# Fitting a nanobody to a phage protein

The target is a phage protein, or possibly one domain of it. Its site combines helical residues with neighbouring loops.

Target sequence: MTLPENYRRVLNLIKVGADNPITGAEISLILKLEERSVQSIISSLITRYNVPIIGIRHGFNRGYFIPANKEELLGGAKAFYNQVQKEQERLSVLLNADLTSYKELLKGG

Starting nanobody: QVQLVESGGALVQPGGSLRLSCAASGFPFSRGVFRWYRQAPGKEREWVAGMSMRLGTTSYEDSVKGRFTISRDDARNTVYLQMNSLKPEDTAVYYCNVDWDGDYWGQGTQVTVSS

Co-folded model of the target and the binder:
Amino acid sequence: MTLPENYRRVLNLIKVGADNPITGAEISLILKLEERSVQSIISSLITRYNVPIIGIRHGFNRGYFIPANKEELLGGAKAFYNQVQKEQERLSVLLNADLTSYKELLKGG
Amino acid sequence: QVQLVESGGALVQPGGSLRLSCAASGFPFSRGVFRWYRQAPGKEREWVAGMSMRLGTTSYEDSVKGRFTISRDDARNTVYLQMNSLKPEDTAVYYCNVDWDGDYWGQGTQVTVSS
Repeated sequence: MTLPENYRRVLNLIKVGADNPITGAEISLILKLEERSVQSIISSLITRYNVPIIGIRHGFNRGYFIPANKEELLGGAKAFYNQVQKEQERLSVLLNADLTSYKELLKGG
Repeated sequence: QVQLVESGGALVQPGGSLRLSCAASGFPFSRGVFRWYRQAPGKEREWVAGMSMRLGTTSYEDSVKGRFTISRDDARNTVYLQMNSLKPEDTAVYYCNVDWDGDYWGQGTQVTVSS
């Protein structure tokens, strides 16, 4: 299992443990890579190379880390699962949308 | 509300020095990733330098490495850009940027390097 050079450089910066996250902006700064490239590399590390990277998008603990134990893994996976479900719900609304009925909400009043 | 206020831009002669300041408020200063960008007339905005407040890591665009130094004053919630050995090519509006829960920008400060 051989990683491309920039993939290895990114992976080396992602630490074990939820207490030591690193953000895409921080990785971008250290490696002089565009943030979009960093996001793409991390996505590939997860999906193609099966690296168990947990990403927290907002808040005090935002950033990427590798779970130190099963508790961190399950917590991160549950949070990610919930986010996916919310996006699927949003997509379902769009696919079934009545293109005009929302206008009744703007009549206010 | 996140606010960034740059200051310190001036007209200086080639070979001169200048220190820019970026005073920050409205977010945890120790958690931001700060960057300096610059934009010369008719050119695209370009990254110059950056600092992760949490990690203490700094990084520089190659053309300014060795001449520019980014630093911090935690007591004043301020990030600095020390610019030495200035060249006419460094003439630009310099912008402070921070990544916290999104990208935030200051208003910019003009640096002009001319005889």

The helices contribute Ala25, Glu26, Leu29, Ile30 and Glu35; the loops contribute Pro21 to Thr23, Lys32, and His58 to Arg62. Every structure and outcome here is computed, with nothing measured in a laboratory.

Numbering is sequential along each chain, not by an antibody scheme. Each candidate edits the baseline, the best binder so far, in its binding loops (CDRs).

## CDR2 and the helical face

Problem: CDR2's Ser59 rests against target Leu29 and hydrogen-bonds to its backbone. Does S59Y help or hurt predicted binding?

Solution: It hurts greatly. No reliable pose emerges. A rigid aromatic ring probably cannot fit where a small hydroxyl reaches the backbone.

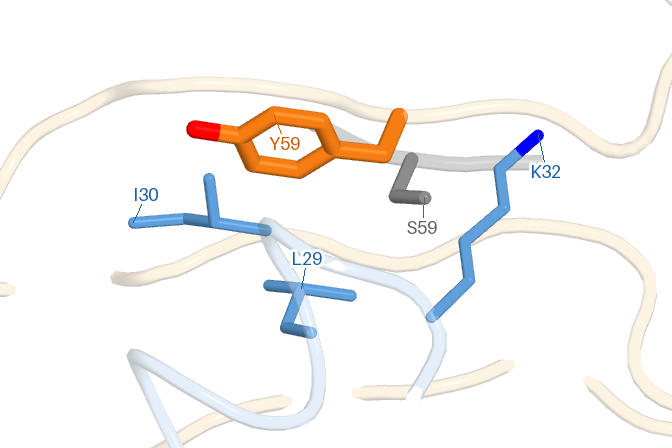
S59Y near target Leu29, Ile30 and Lys32, with the old side chain gray, the new orange and target residues blue. Throughout, dashed lines are the polar contacts of just the one model drawn; the text counts only contacts that most of the models share.

Problem: CDR2's Leu55 lies against target Glu26, and Ser59 against target Leu29. Is L55Y+S59Y predicted to be better, worse or the same?

Solution: Far worse, again without a dependable pose. S59Y alone does as much, so L55Y cannot be judged.

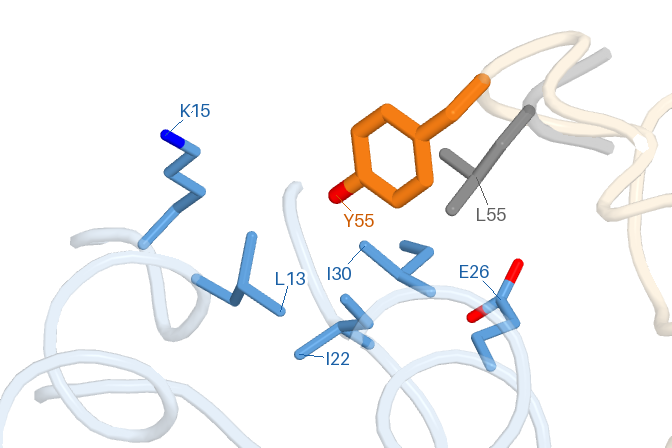
L55Y near target Ile22, Glu26 and Ile30.

Problem: CDR2's Arg54 forms a salt bridge with target Glu26 and bonds to target Pro21's backbone; Leu55 also touches Glu26. Does R54S+L55K retain, exceed or fall short of the baseline's predicted binding?

Solution: It falls short. Ser54 hydrogen-bonds to Glu26, and Lys55 reaches target Asn20, Pro21 and Ile22. However, both Arg54's salt bridge and binder Arg35's to target Glu35 disappear, which may outweigh the new contacts.

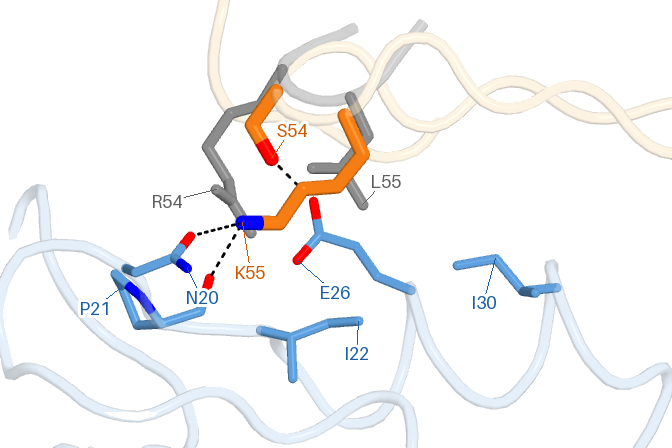
R54S+L55K near target Asn20, Pro21, Ile22 and Glu26.

Problem: If L55S alone replaces the leucine lying against target Glu26, do we lose predicted affinity?

Solution: Yes, it falls, and the pose becomes uncertain. Serine probably offers too little nonpolar surface to cover Glu26's carbon chain.

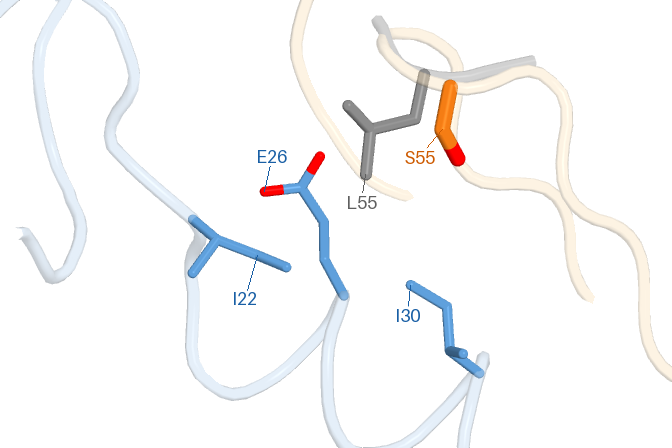
L55S near target Ile22, Glu26 and Ile30.

## Around the Arg62 loop and the helices

Problem: CDR2's Gly50 grazes target Leu29. CDR3's Asp99 touches target Ala25, near the like-charged target Glu35. Is G50S+D99T a poorer binder in the model?

Solution: Yes, much poorer, with no trustworthy pose. Removing a repulsive charge seems harmless, so serine may crowd position 50 or threonine may fit badly; the pair cannot tell us which.

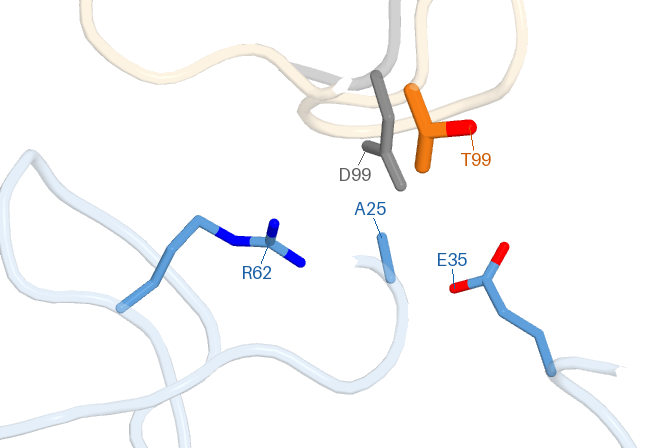
D99T near target Ala25, Glu35 and Arg62.

Problem: CDR1's Arg31 touches target Phe60 and bonds to its backbone, while Asp99 sits by target Ala25 and Glu35. A colleague expects R31N+D99H to weaken binding. Does the prediction agree?

Solution: No, predicted binding strengthens, and this becomes the baseline. Asn31 keeps the Phe60 contacts and adds hydrogen bonds to target Arg62. His99 keeps Ala25 without repelling Glu35. Either edit, or both, could explain the gain.

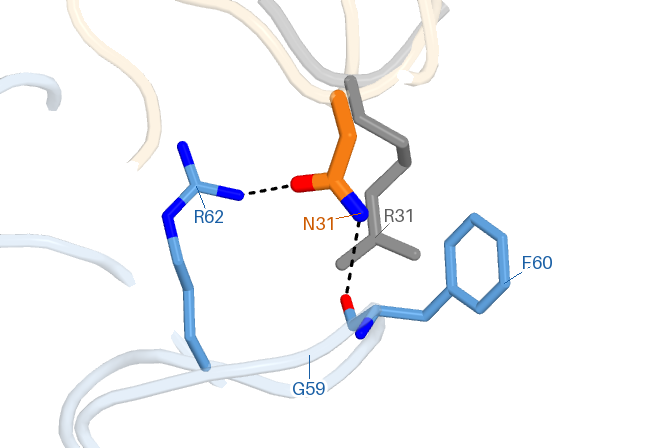
R31N near target Gly59, Phe60 and Arg62.

Problem: CDR1's Pro28 touches target Phe60, and CDR2's Ser52 hydrogen-bonds to target Glu26. Does P28G+S52N help or hurt modelled binding?

Solution: It hurts badly, leaving no convincing pose. Glycine may loosen CDR1, or asparagine may be too long for serine's bond.

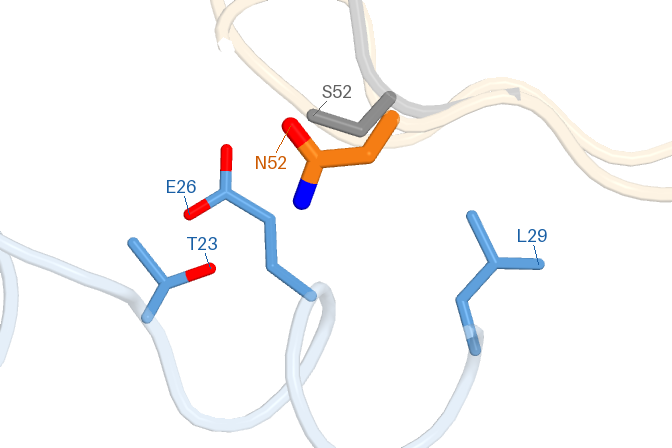
S52N, laid onto the earlier design's pose, near target Thr23, Glu26 and Leu29.

Problem: CDR2's Met53 makes no consistent target contact. Is M53L predicted to be better, worse or the same?

Solution: About the same, so the baseline stays. Leucine is similarly nonpolar and also stays off the target. Binder Pro28 loses target Phe60 at no evident cost.

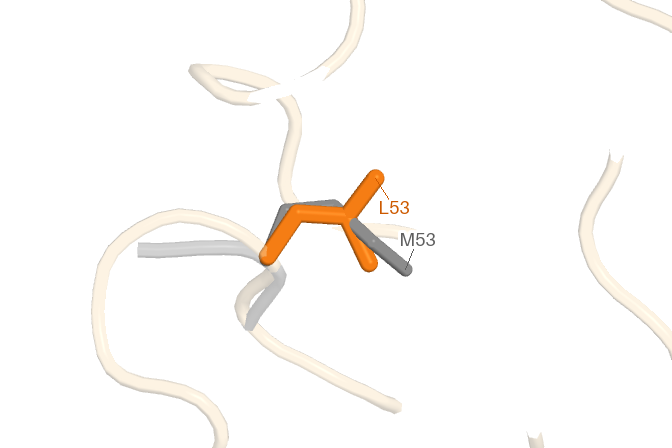
M53L, with no target residue close enough to draw.

Problem: CDR1's Gly32 also lacks a lasting target contact. Does G32Y retain, exceed or fall short of the baseline's predicted binding?

Solution: It falls short. Tyr32 reaches target Arg62, but Asn31 loses a bond to that residue and His99 leaves target Ala25. The ring probably displaces its neighbours.

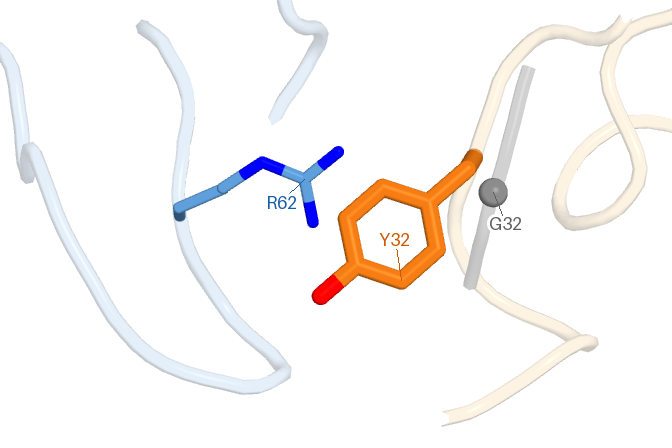
G32Y beside target Arg62.

Problem: CDR2's Thr57 only brushes target Leu29 and Ile30, and Met53 stays off the target. With M53L+T57I, do we lose predicted affinity?

Solution: No, we gain it, and both edits enter the baseline. Ile57 packs against Ile30, while framework Trp47 gains target Leu29 and Lys32. Since M53L alone is neutral, the likely cause is isoleucine's better match to this hydrophobic patch.

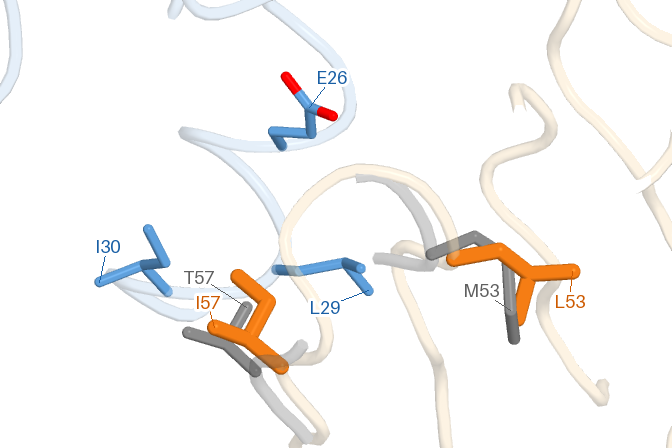
M53L+T57I near target Glu26, Leu29 and Ile30.

Problem: Asn31 touches target Phe60 and hydrogen-bonds to both it and target Arg62. Is N31L a poorer binder in the model?

Solution: Yes, poorer. Leu31 keeps the Phe60 packing and its own backbone bond to Arg62, but the other bonds vanish, as does binder Arg54's to Phe60. A bulky nonpolar group may obstruct its neighbours.

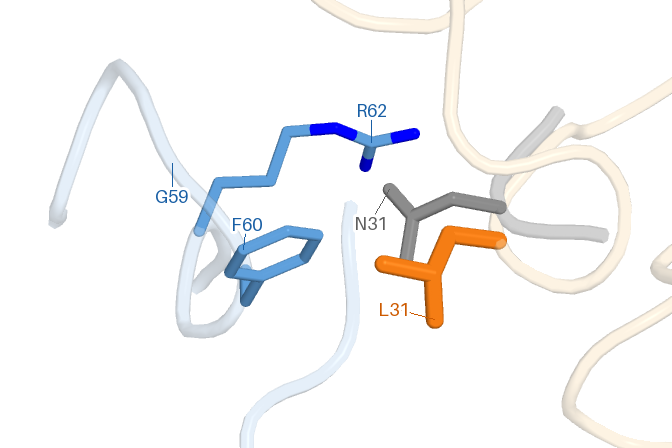
N31L near target Gly59, Phe60 and Arg62.

Problem: Arg54 pairs with target Glu26 and bonds to the backbone of target Phe60 and Arg62. Leu55 covers target Ile22 and Glu26. A colleague expects R54K+L55I to bind more poorly. Is that the prediction?

Solution: Yes, it is. Lys54 makes only glancing contacts, and Ile55 loses Ile22. Charge and size alone seem insufficient: lysine lacks arginine's several-way hydrogen bonding, and isoleucine branches differently.

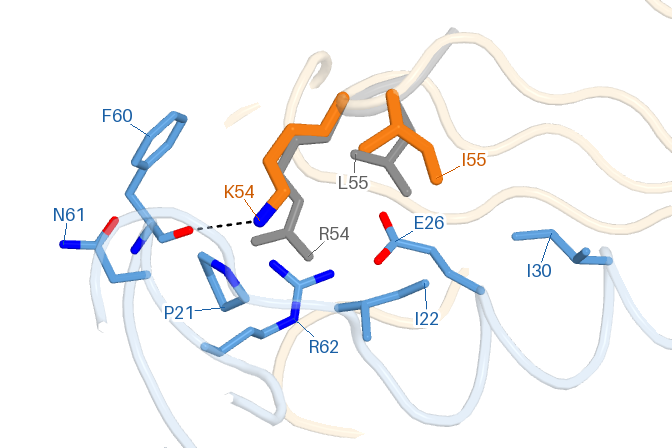
R54K+L55I near target Ile22, Glu26, Phe60 and Arg62.

Problem: Asn31 bonds to target Phe60 and Arg62. Does N31S help or hurt predicted binding?

Solution: Neither, and the baseline stays. Ser31 keeps only its backbone bond to Arg62, but binder Arg54 now packs against target Pro21 and Phe60, perhaps compensating.

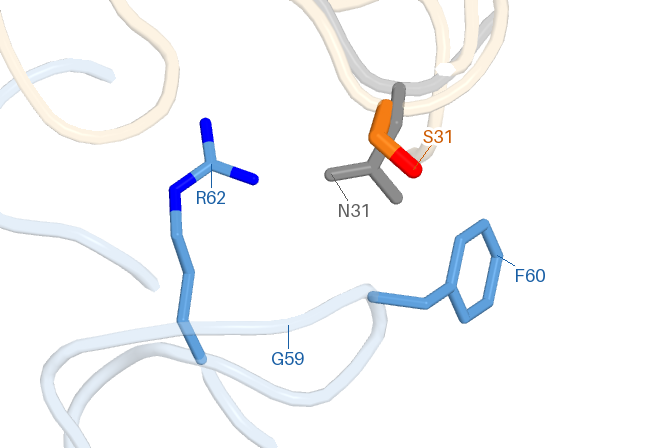
N31S near target Gly59, Phe60 and Arg62.

## Leu29, Glu35 and the neighbouring loop

Problem: CDR1's Arg35 forms a salt bridge with target Glu35 and touches target Leu29, whose backbone Ser59 bonds to. Is R35Y+S59D predicted to be better, worse or the same?

Solution: Far worse, with no credible pose. Tyrosine cannot form the salt bridge, and aspartate cannot donate serine's hydrogen bond. Either loss might suffice.

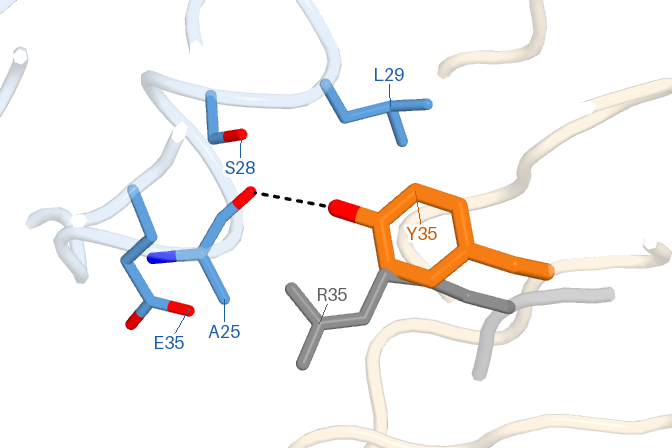
R35Y near target Ala25, Leu29 and Glu35.

Problem: N31G removes the side chain contacting target Phe60 and Arg62. Does it retain, exceed or fall short of the baseline's predicted binding?

Solution: It exceeds it and becomes the baseline. Gly31 keeps the backbone bond to Arg62. Binder Arg54 and Trp100 gain packing against Phe60, and His99 gains a bond to Arg62. With leucine worse and serine neutral, leaving room seems to matter more than this side chain's own contacts.

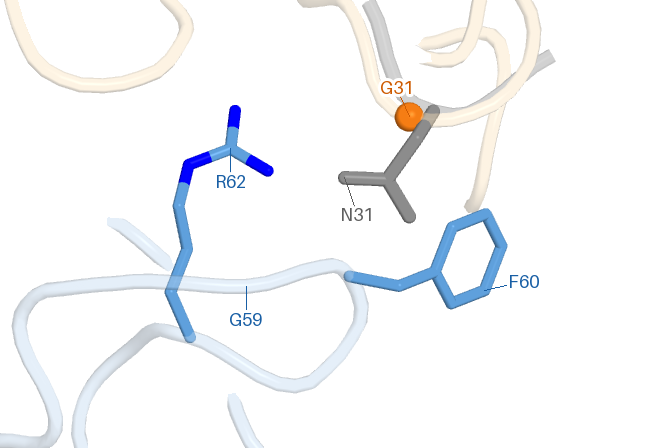
N31G near target Gly59, Phe60 and Arg62.

Problem: Arg35 pairs with target Glu35 and touches target Leu29, which CDR2's Met51 skims. With R35M+M51L, do we lose predicted affinity?

Solution: Yes, it falls sharply. Met35 keeps Leu29 but loses the salt bridge, and His99 trades a bond to target Arg62 for one to Glu35. Leu51 still only skims Leu29, so the missing charge is the likelier cause, though not isolated.

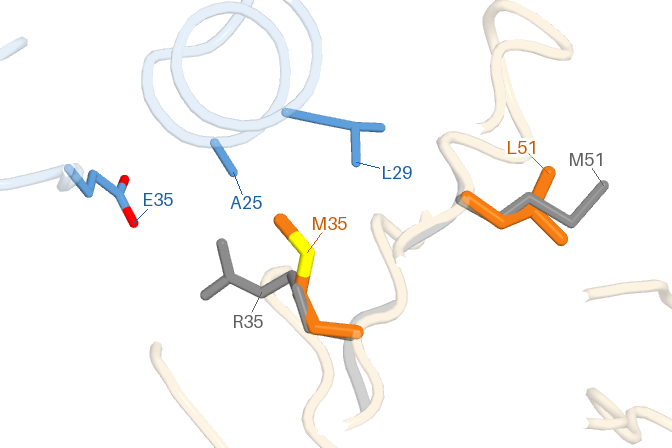
R35M+M51L near target Ala25, Leu29 and Glu35.

Problem: Ser59 still bonds to target Leu29's backbone. Is S59D alone a poorer binder in the model?

Solution: Yes, far poorer, with no reliable pose. A carboxylate probably sits badly against a backbone carbonyl and a leucine. This edit could by itself explain the R35Y+S59D result.

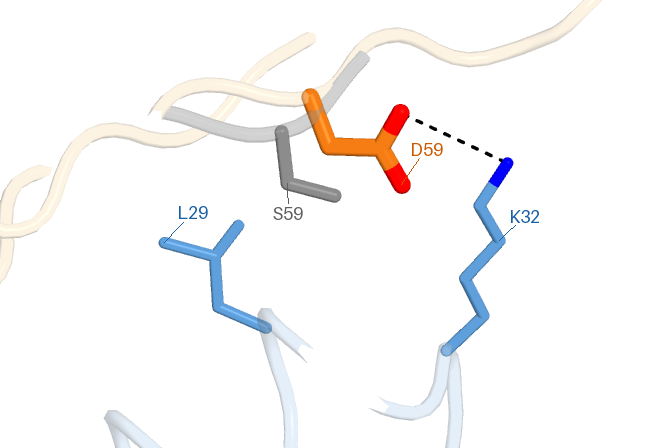
S59D near target Leu29 and Lys32.

Problem: Ile57 packs against target Ile30, and Ser59 bonds to target Leu29. A colleague expects I57V+S59R to weaken binding. Does the model agree?

Solution: Yes, predicted binding is weaker. Val57 scarcely reaches Ile30. Arg59 bonds to Ile30's backbone instead and touches Leu29 and target Lys32, while binder Val33, Arg35 and Trp47 all lose Leu29. Thinner hydrophobic packing probably explains it, and both edits may contribute.

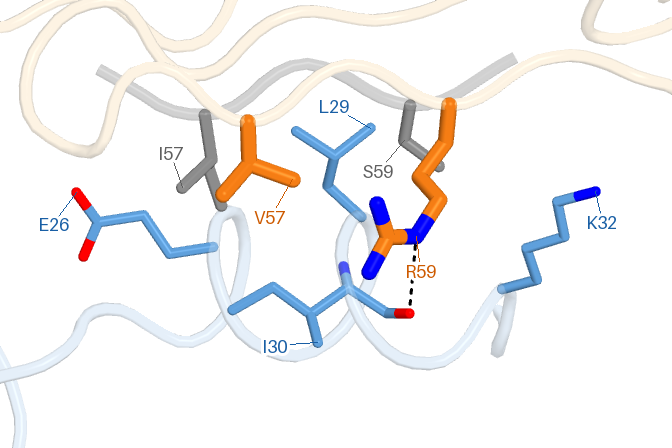
I57V+S59R near target Leu29, Ile30 and Lys32.

## The whole interface

The best design carries R31G+M53L+T57I+D99H. Its predicted binding is far better than the starting nanobody's, though the modelled interface is only moderately confident.

Final sequence: QVQLVESGGALVQPGGSLRLSCAASGFPFSGGVFRWYRQAPGKEREWVAGMSLRLGITSYEDSVKGRFTISRDDARNTVYLQMNSLKPEDTAVYYCNVHWDGDYWGQGTQVTVSS

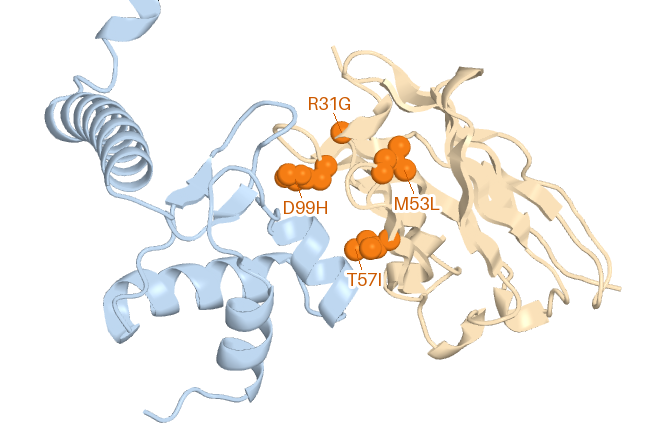
The final complex, target pale blue and binder pale orange, with side chains that differ from the start as orange spheres.

The predictions favor hydrophobic cover for target Ile22, Leu29 and Ile30, supplied by binder Val33, Trp47, Leu55 and Ile57. They favor arginines at binder positions 35 and 54, facing target Glu35 and Glu26, and small hydrogen-bond donors at 52 and 59, although the evidence for 35, 52 and 54 comes from paired edits.

Near target Phe60 and Arg62, they favor glycines at binder positions 31 and 32, apparently leaving room for Arg54, His99 and Trp100. Position 53 accepts methionine or leucine. They argue against bulky side chains at 31 and 32, tyrosine or aspartate at 59, shrinking Leu55 to serine, and giving up either arginine's salt bridge.